# Side-chain swaps in a minibinder against a cyanobacterial DUF1579 protein

The target is a DUF1579 domain-containing protein from Cyanophyceae.

Target sequence: MVAQAAGHTFFIDAGDWAAEGSLCLPNQSQQKVSGRILVSWTSDDWFTMAAKFIFPDQLEPQSPLTLQYRGKLAYGESHYTLVLQHSQWGRVEGVGWVGEKSITKRFWVLGDPAKRGGTETYWQLNPNQYAMTIVYTAGTKNLSLMEATLTRRTP

Starting minibinder sequence: MTEEERRAAERDARVILKNLAVLEEFPGEDLEKDIAGILALFTPKEREFFSAEYGKTAEEIRENIREYRRSQ

In silico complex, binder last:
């Protein structure tokens, strides 16, 4: 079933997205980021979101950043909850909100002395594209900013 | 289990396999870590169903990923 509120949500218009953008660090270094996001519905208003990002400008090979989410968004609701398996931070929890043209979420590592977490925002540009921003934080400190354009991959 | 429950479990297991297929496309991929990561988000019953459908070892699961890709 499709939510009627905003005429969008990549949770309901689930699919396969290519990501291209940049990662900004506090020392002003900017790196390219390339990635893939797959959003899929499962039973009982659950969804998965698998995301993988690589940083092709880095001189040393690194494992990709992998984010594996499972979340619950009931039909007609605009708020959702999620759990995340983060390749660097481990288990993370979060909550999200589906607005008229945007999707936001906040997430955090439970019981973490460094209070690591962050925020993701996805703004719909058109039916096939979103602007994505992810800010990673530790307490009151910004760790990094990832910005990307998400483009729906054609079948 | 009921027929409805079985069909839902089959769909959920196929979603897990699809997620793994997408994640494996990237350089430097570690399928064993990706399997562990996604299955940690599911119940023991759901994990058992996935394993019965697509295998327990990375090698078995990788073969099913290959078959999934051929059906694209």
């Amino acid at each position: 079933m499709v939510a009627q509120a905003a005429g969008h949500t990549f949770f309901i218009d689930a699919g396969d997205w290519a990501a291209e953008g940049s990662l900004c660090l506090p020392n002003q270094s900017q790196q390219k980021v390339s990635g893939r996001i797959l959003v899929s519905w499962t039973s009982d208003d659950w969804f998965t979101m698998a995301a993988k990002f690589i940083f092709p400008d880095q001189l040393e090979p690194q494992s990709p950043l992998t984010l594996q989410y499972r979340g619950k968004l009931a039909y007609g609701e605009s708020h959702y909850t999620l759990v995340l398996q983060h390749s660097q931070w481990g288990r993370v929890e979060g909550v999200g909100w589906v607005g008229e043209k945007s999707i936001t979420k906040r997430f955090w590592v439970l019981g973490d002395p460094a209070k690591r977490g962050g925020t993701e925002t996805y703004w719909q540009l058109n039916p096939n594209q979103y602007a994505m921003t992810i800010v990673y934080t530790a307490g009151t400190k910004n760790l990094s900013l990832m910005e990307a354009t998400l483009t729906r991959r054609t079948p | 289990m009921t027929e409805e429950e079985r069909r839902a479990a089959e769909r959920d297991a196929r979603v897990i396999l699809k997620n793994l297929a997408v994640l494996e496309e990237f350089p430097g991929e570690d399928l064993e870590k990706d399997i562990a990561g996604i299955l940690a988000l599911f119940t023991p019953k759901e994990r058992e169903f996935f394993s019965a459908e697509y295998g327990k070892t990375a090698e078995e699961i990788r073969e099913n990923i290959r078959e999934y890709r051929r059906s694209q």

All structures and binding effects described here are model predictions, and experiments might show something different.

## V15A/F42R

Binder V15, in helix 1, rests against target S40 and T42, while binder F42, in the loop after helix 2, lies against target R70. With both swapped, predicted affinity falls sharply, and the binder can no longer be placed reliably. Alanine offers less packing surface, and arginine would bring a positive charge close to target R70, so either could be responsible. The starting design remains the running best.

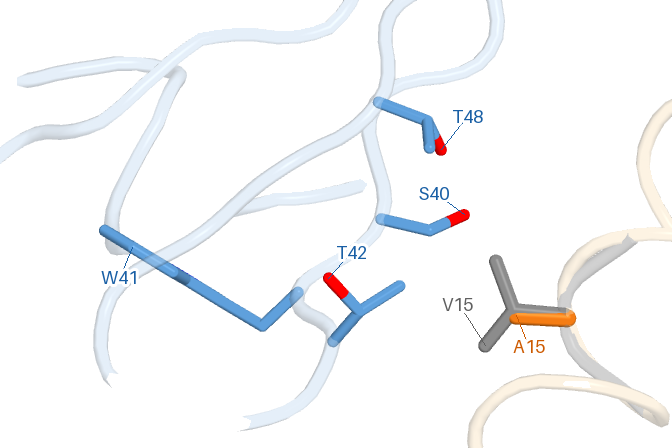
V15A overlaid on the starting pose, with the old side chain gray, the new one orange, and target S40, W41, T42 and T48 blue. In every panel, a dashed line is a polar contact in that particular model; only those that persist from model to model count as bonds in the text.

## E10R/K18R

In helix 1, binder E10 has no lasting contact with the target, and binder K18 leans on target L38. The pair is predicted to be neutral and is not kept. Binder R10 likewise finds no steady partner, and R18 preserves the contact with target L38, probably because arginine and lysine have similar aliphatic stems.

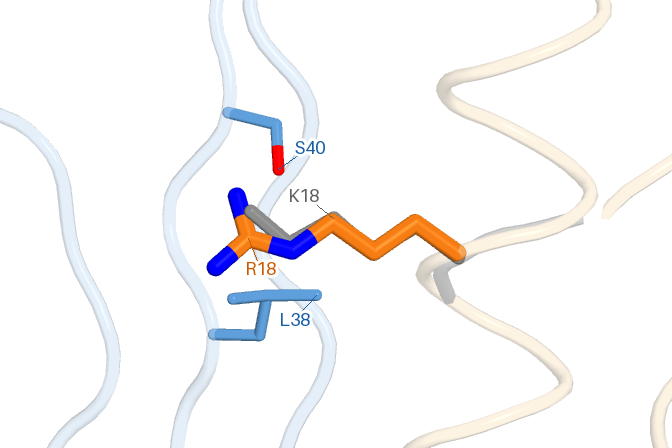
K18R beside target L38 and S40.

## N19M/E46S

Binder N19, in helix 1, hydrogen-bonds to target T48 and touches A50. From helix 3, binder E46 forms a salt bridge with target R70. This design ranks far lower than the running best. Methionine covers target T48 and A50 without the hydrogen bond, serine makes no stable contact, and binder D12 loses its bonds to target S43. These lost polar interactions probably explain the fall, though their shares cannot be separated.

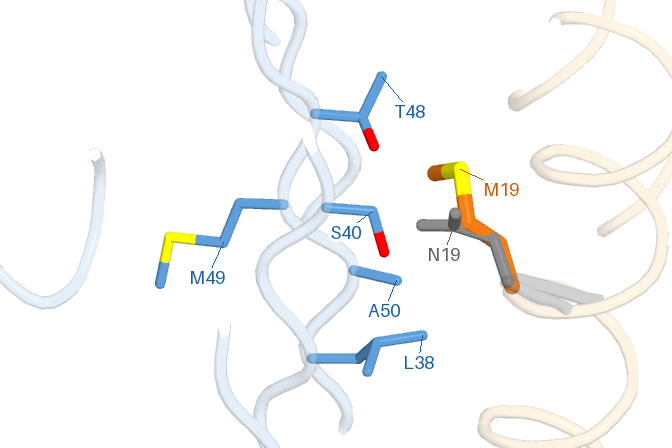
N19M among target L38, S40, T48, M49 and A50.

## V22L/I38Q

Binder V22, in helix 1, sits against target strand residues R36 and L38, while binder I38, in helix 2, only grazes target Q68. Predicted affinity rises, and the design becomes the running best.

Leucine keeps the same partners, and glutamine brushes target A50 and Q68. Elsewhere, binder K33 gains a hydrogen bond to the backbone of target S87 and binder A40 meets target Q85, although binder E29 loses its salt bridge to target K52. The larger leucine may fill its site better, or helix 2 may settle more favorably with glutamine.

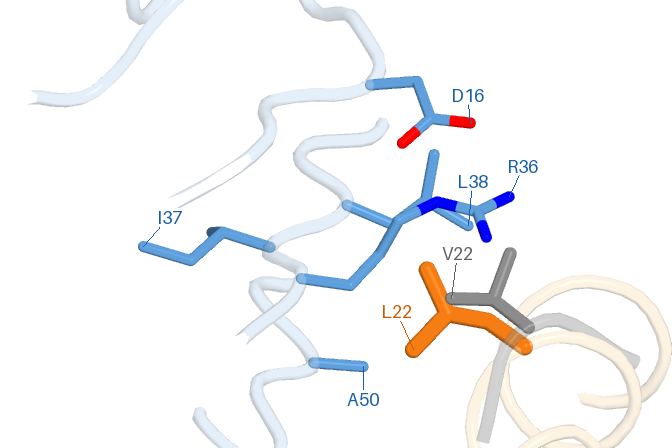
V22L with target D16, R36, I37, L38 and A50.

## K33F/L41F

Both swaps lie in helix 2. Binder K33 touches target S87 and bonds to its backbone. Binder L41 spans target Q68, Y69, R70, V83 and Q85, with its own backbone bonded to R70. The combination is predicted to be deleterious. Binder F33 touches target S87 without the hydrogen bond, and binder F41 reaches target L84 and R91 while leaving Q68 and Y69. The ring may fit the leucine site poorly, but the lost bond could also matter.

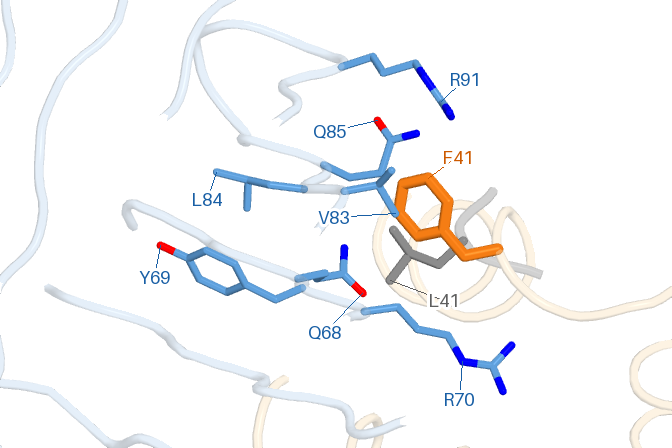
L41F with target Q68, Y69, R70, V83, L84, Q85 and R91.

## R11Q/K18V

Along helix 1, binder R11 contacts target T42 and binder K18 contacts target L38. A large fall in predicted affinity follows these swaps. No dependable bound structure emerges, so contacts cannot explain the result. One possibility is that β-branched valine, which favors helices less than lysine does, unsettles this segment.

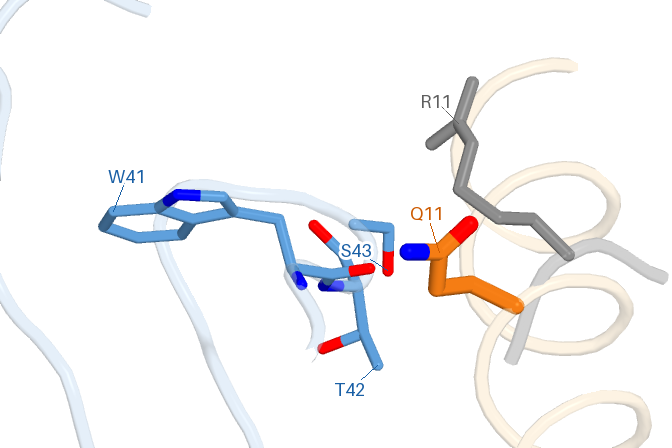
R11Q superimposed on the earlier pose, near target W41, T42 and S43.

## L23Y/F42V

Binder L23, in helix 1, nestles among target A50, K52, T66 and Q68, and its backbone hydrogen-bonds to K52. Binder F42 adjoins target R70. The resulting design ranks lower. Tyrosine keeps those neighbors but exchanges the bond to target K52 for one to the backbone of L67, and valine still touches target R70. Binder D12 loses its hydrogen bonds to target S43, suggesting that the new shapes shift how helix 1 sits.

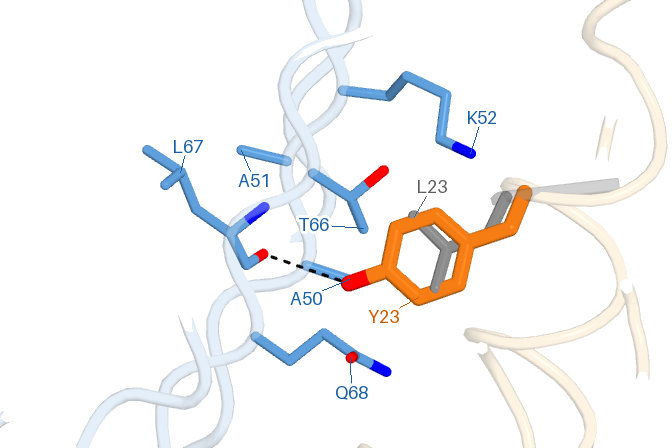
L23Y among target A50, A51, K52, T66, L67 and Q68.

## L41Q

This swap changes only binder L41, which covers the target strand surface formed by Q68, Y69, R70, V83 and Q85. It is predicted to be strongly deleterious, leaving no trustworthy placement of the binder. Glutamine is close to leucine in size but ends in a polar amide, which suggests that this patch depends on hydrophobic packing.

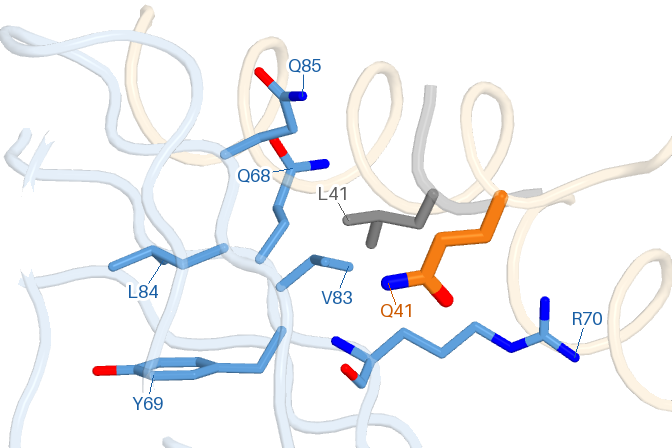
L41Q overlaid on the earlier pose, with target Q68, Y69, R70, V83, L84 and Q85.

## K18E/A40S

Binder K18 lies against target L38, and binder A40, in helix 2, against target Q85. With these swaps the design ranks higher and takes over as the running best. The new serine keeps the contact with target Q85 and adds a hydrogen bond to it, whereas glutamate only skims target L38 and S40. That bond is a plausible source of the gain, but negative charge may also suit a target face bearing R36, K52 and R70.

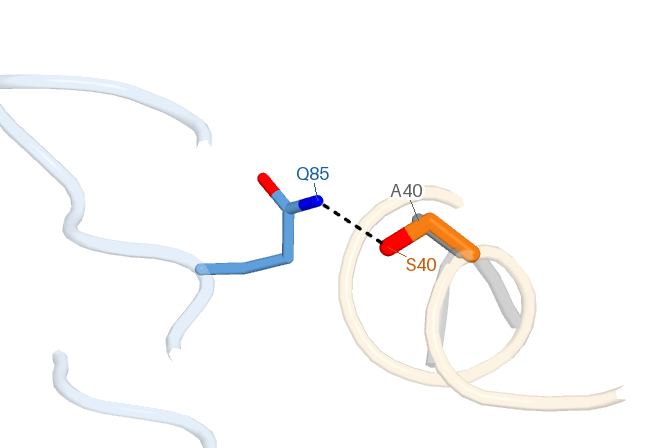
Binder swap A40S next to target Q85.

## F42L

Here the binder's loop residue F42, which rests on target R70, is swapped alone. Predicted affinity falls steeply. Leucine hardly reaches the arginine, so hydrophobicity by itself seems insufficient. A flat aromatic ring can lie along an arginine side chain and attract its charge, an interpretation consistent with the earlier losses in designs carrying F42R and F42V.

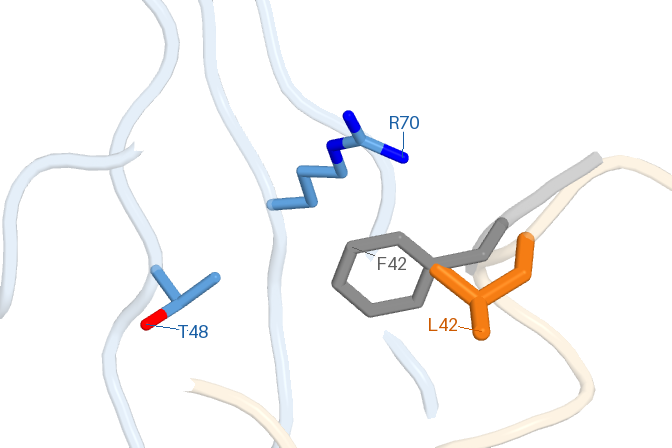
F42L beside target T48 and R70.

## V15N/Q38Y

In the running best, binder V15 fits against target S40, T42 and T48, while binder Q38 has only marginal contact with target Q68. Together the swaps are predicted to be highly deleterious. Asparagine makes only glancing contacts, and binder D12 loses its bond to the backbone of target S43. Binder Y38 gains hydrogen bonds to target T48 and, through its backbone, Q68. Lost valine packing may outweigh these gains, or the bulky tyrosine may disturb the fit.

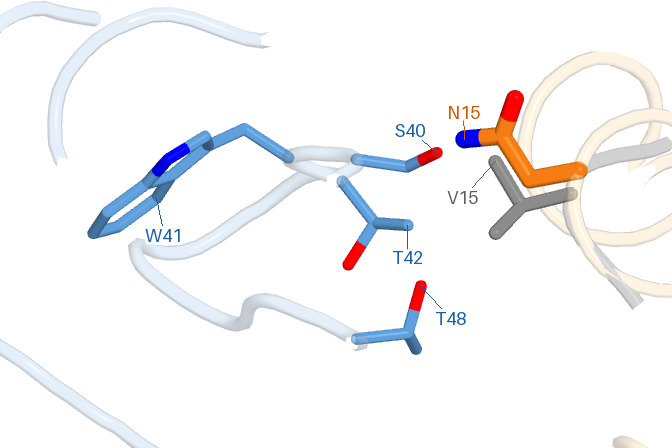
V15N with target S40, W41, T42 and T48.

## E18D/E29D

Binder E18 lightly brushes target L38 and S40. Binder E29, in the loop after helix 1, again forms a salt bridge with target K52 in the running best. Shortening both acids leaves predicted affinity essentially unchanged, and neither swap is kept. Binder D29 retains the salt bridge and D18 stays peripheral, so side-chain length appears to matter little for these acids.

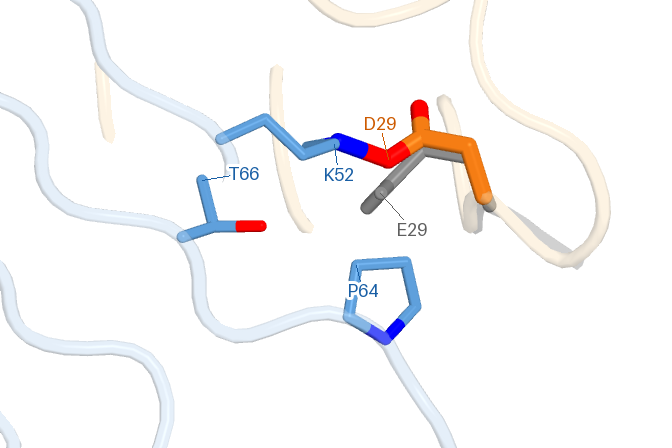
E29D near target K52, P64 and T66.

## F26L

Binder F26, in the loop after helix 1, lies across target G35, R36, K52 and I54. Leucine here is predicted to be beneficial, and the swap joins the running best.

The smaller side chain keeps the same partners while its neighbors gain new ones. Binder L22 reaches target I37, binder L23 reaches target A51, and binder E25 adds a salt bridge to target R153. Removing the ring probably lets the end of helix 1 settle closer to the target's strands.

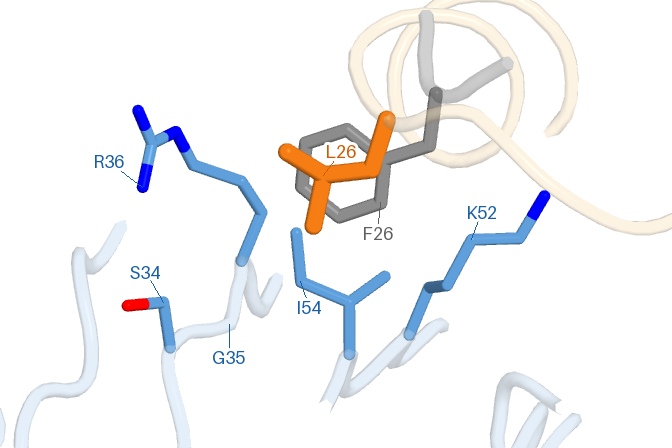
F26L with target S34, G35, R36, K52 and I54.

## E25Y/E46Y

Binder E25, at the end of helix 1, forms salt bridges with target R36 and R153, as binder E46 does with target R70. The design with both tyrosines ranks far lower. The salt bridges vanish, leaving binder Y25 in faint contact with target R36, and binder Y46 with target S43 and R70. Charge pairing thus seems important at one or both positions, in line with the earlier design carrying E46S.

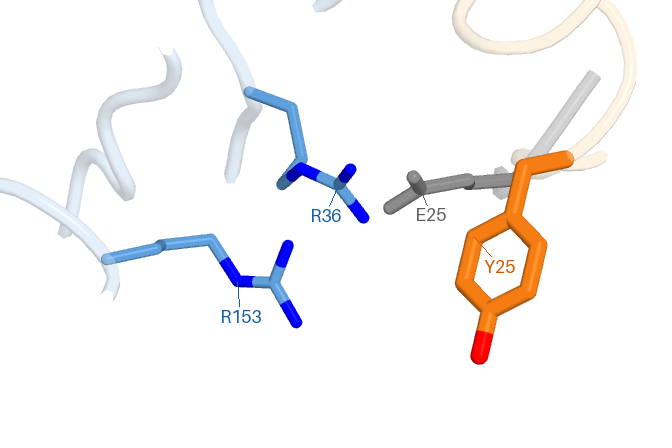
E25Y beside target R36 and R153.

## D12H/Q38T

Binder D12, in helix 1, hydrogen-bonds to the side chain and backbone of target S43, while binder Q38 sits at the fringe of target A50 and Q68. Predicted affinity falls with this pair. Histidine rests on target T42 without the bonds to S43, and threonine gains a hydrogen bond to target Q68. The loss of the aspartate's anchoring is a likely cause, though the swaps are not tested separately.

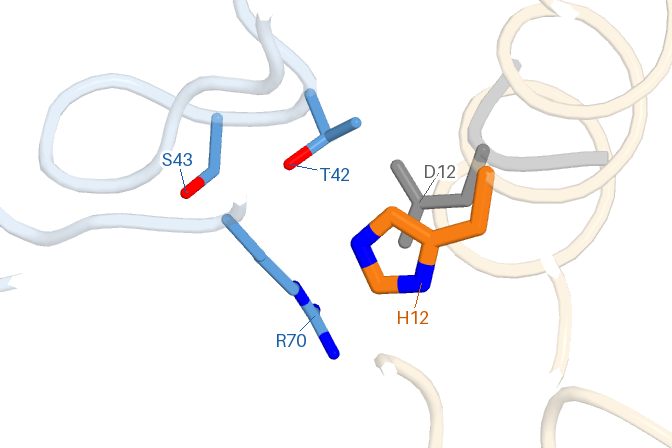
D12H with target T42, S43 and R70.

## A8P/N19H

Within helix 1, binder A8 just reaches target S43, and binder N19 bonds to target T48 and contacts A50. This design ranks far below the running best.

Histidine nevertheless contacts target L38, S40, T48, M49 and A50, hydrogen-bonding to S40, T48 and the A50 backbone. Meanwhile, binder L22, L23 and E25 lose the contacts they gained with F26L. Proline may distort the helix, or the larger histidine may prop it away from the target. Extra contacts at one residue need not improve the whole interface.

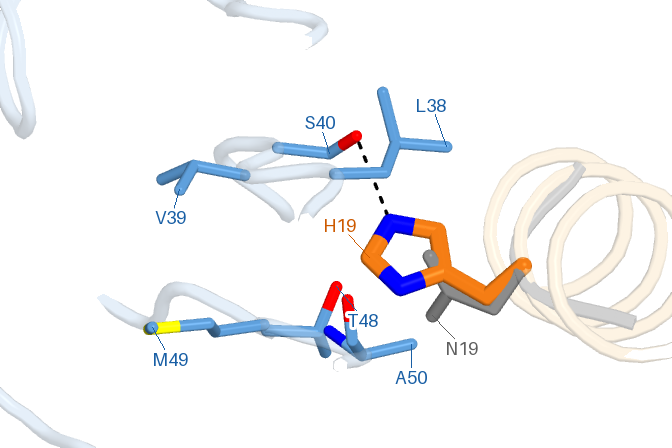
N19H among target L38, V39, S40, T48, M49 and A50.

## R11F

Binder R11 now has only slight contact with target T42 and S43. Swapping it for phenylalanine is predicted to be deleterious. The ring settles on target T42, but farther along the binder, L22, E25 and L26 lose their respective contacts with target I37, R153 and I54. Closer packing near one end of helix 1 may come at the expense of the other.

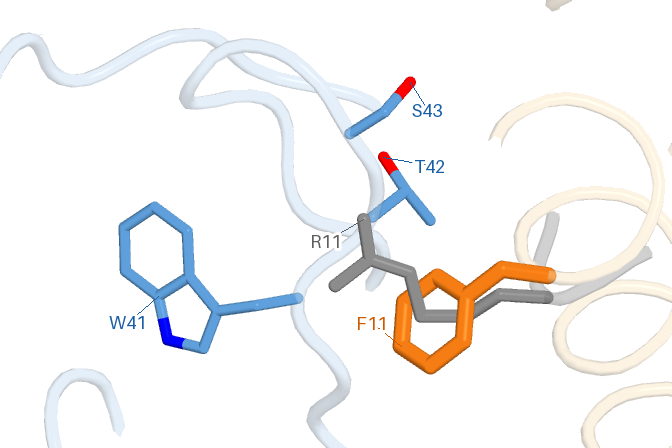
R11F near target W41, T42 and S43.

## L23H/D34G

Binder L23 is surrounded by target A50, A51, K52, T66 and Q68. Binder D34, in helix 2, forms a salt bridge with target K52 and bonds through its backbone to target Q68. Predicted affinity falls a long way, and the bound arrangement becomes too uncertain to interpret. Histidine would put a polar ring in a closely packed site, while glycine removes a charge and may loosen the helix. Either could account for the loss.

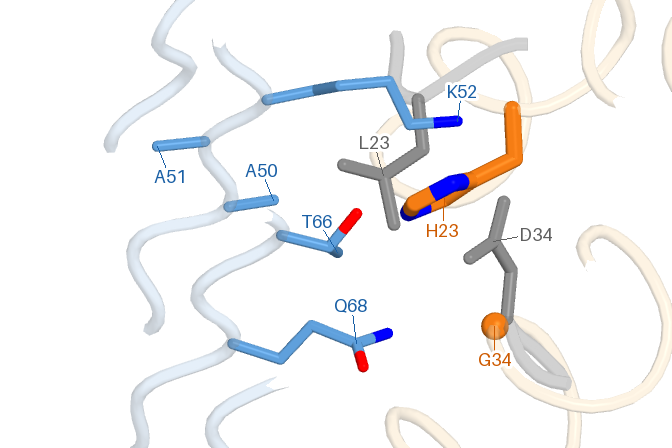
L23H/D34G superimposed on the earlier pose, with target A50, A51, K52, T66 and Q68.

## K18E/V22L/F26L/I38Q/A40S

The overall best design is the one reached with F26L, which also carries V22L/I38Q and K18E/A40S. It ranks far higher than the starting design, and its interface is predicted with confidence.

Final minibinder sequence: MTEEERRAAERDARVILENLALLEELPGEDLEKDIAGQLSLFTPKEREFFSAEYGKTAEEIRENIREYRRSQ

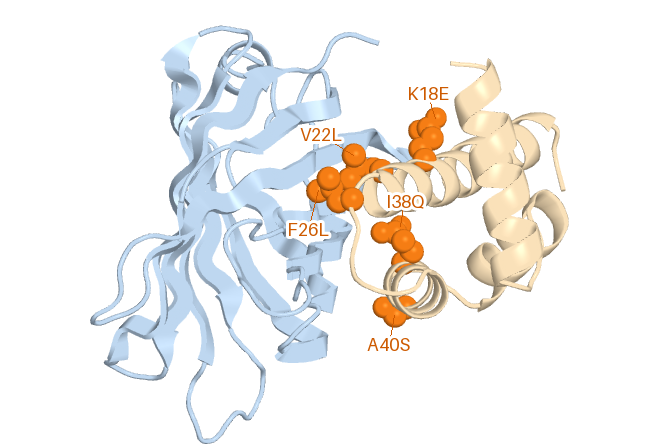
The whole final complex, with the target pale blue, the binder pale orange, and side chains that differ from the start as orange spheres.

## What the predictions favor

The predictions favor aliphatic side chains against the target's strands. Binder V15 covers target S40, T42 and T48. Binder L22, L23 and L26 cover the surface around target R36, L38, A50 and K52, and binder L41 lies between target Q68, R70 and V83. Single swaps give the clearest guidance: leucine is preferred to phenylalanine at binder position 26 and to glutamine at 41, whereas position 42, facing target R70, prefers phenylalanine to leucine.

Around this core, the favored binder uses acids and small polar groups. Binder E25 pairs with target R36 and R153, binder D34 with target K52, and binder E46 with target R70. Binder D12 and N19 hydrogen-bond to target S43 and T48, respectively. Serine at binder position 40 and glutamine at 38 may help, and position 18 accepts either charge. All of this evidence comes from paired swaps and is less certain.

The predictions argue against removing those salt bridges, making the aliphatic core polar, or replacing binder R11. Designs with rings at binder positions 19, 23 or 41, or with proline or glycine introduced into the contacting helices, also rank lower, though always alongside another swap. A new local contact appears worthwhile chiefly when the rest of the binder stays seated.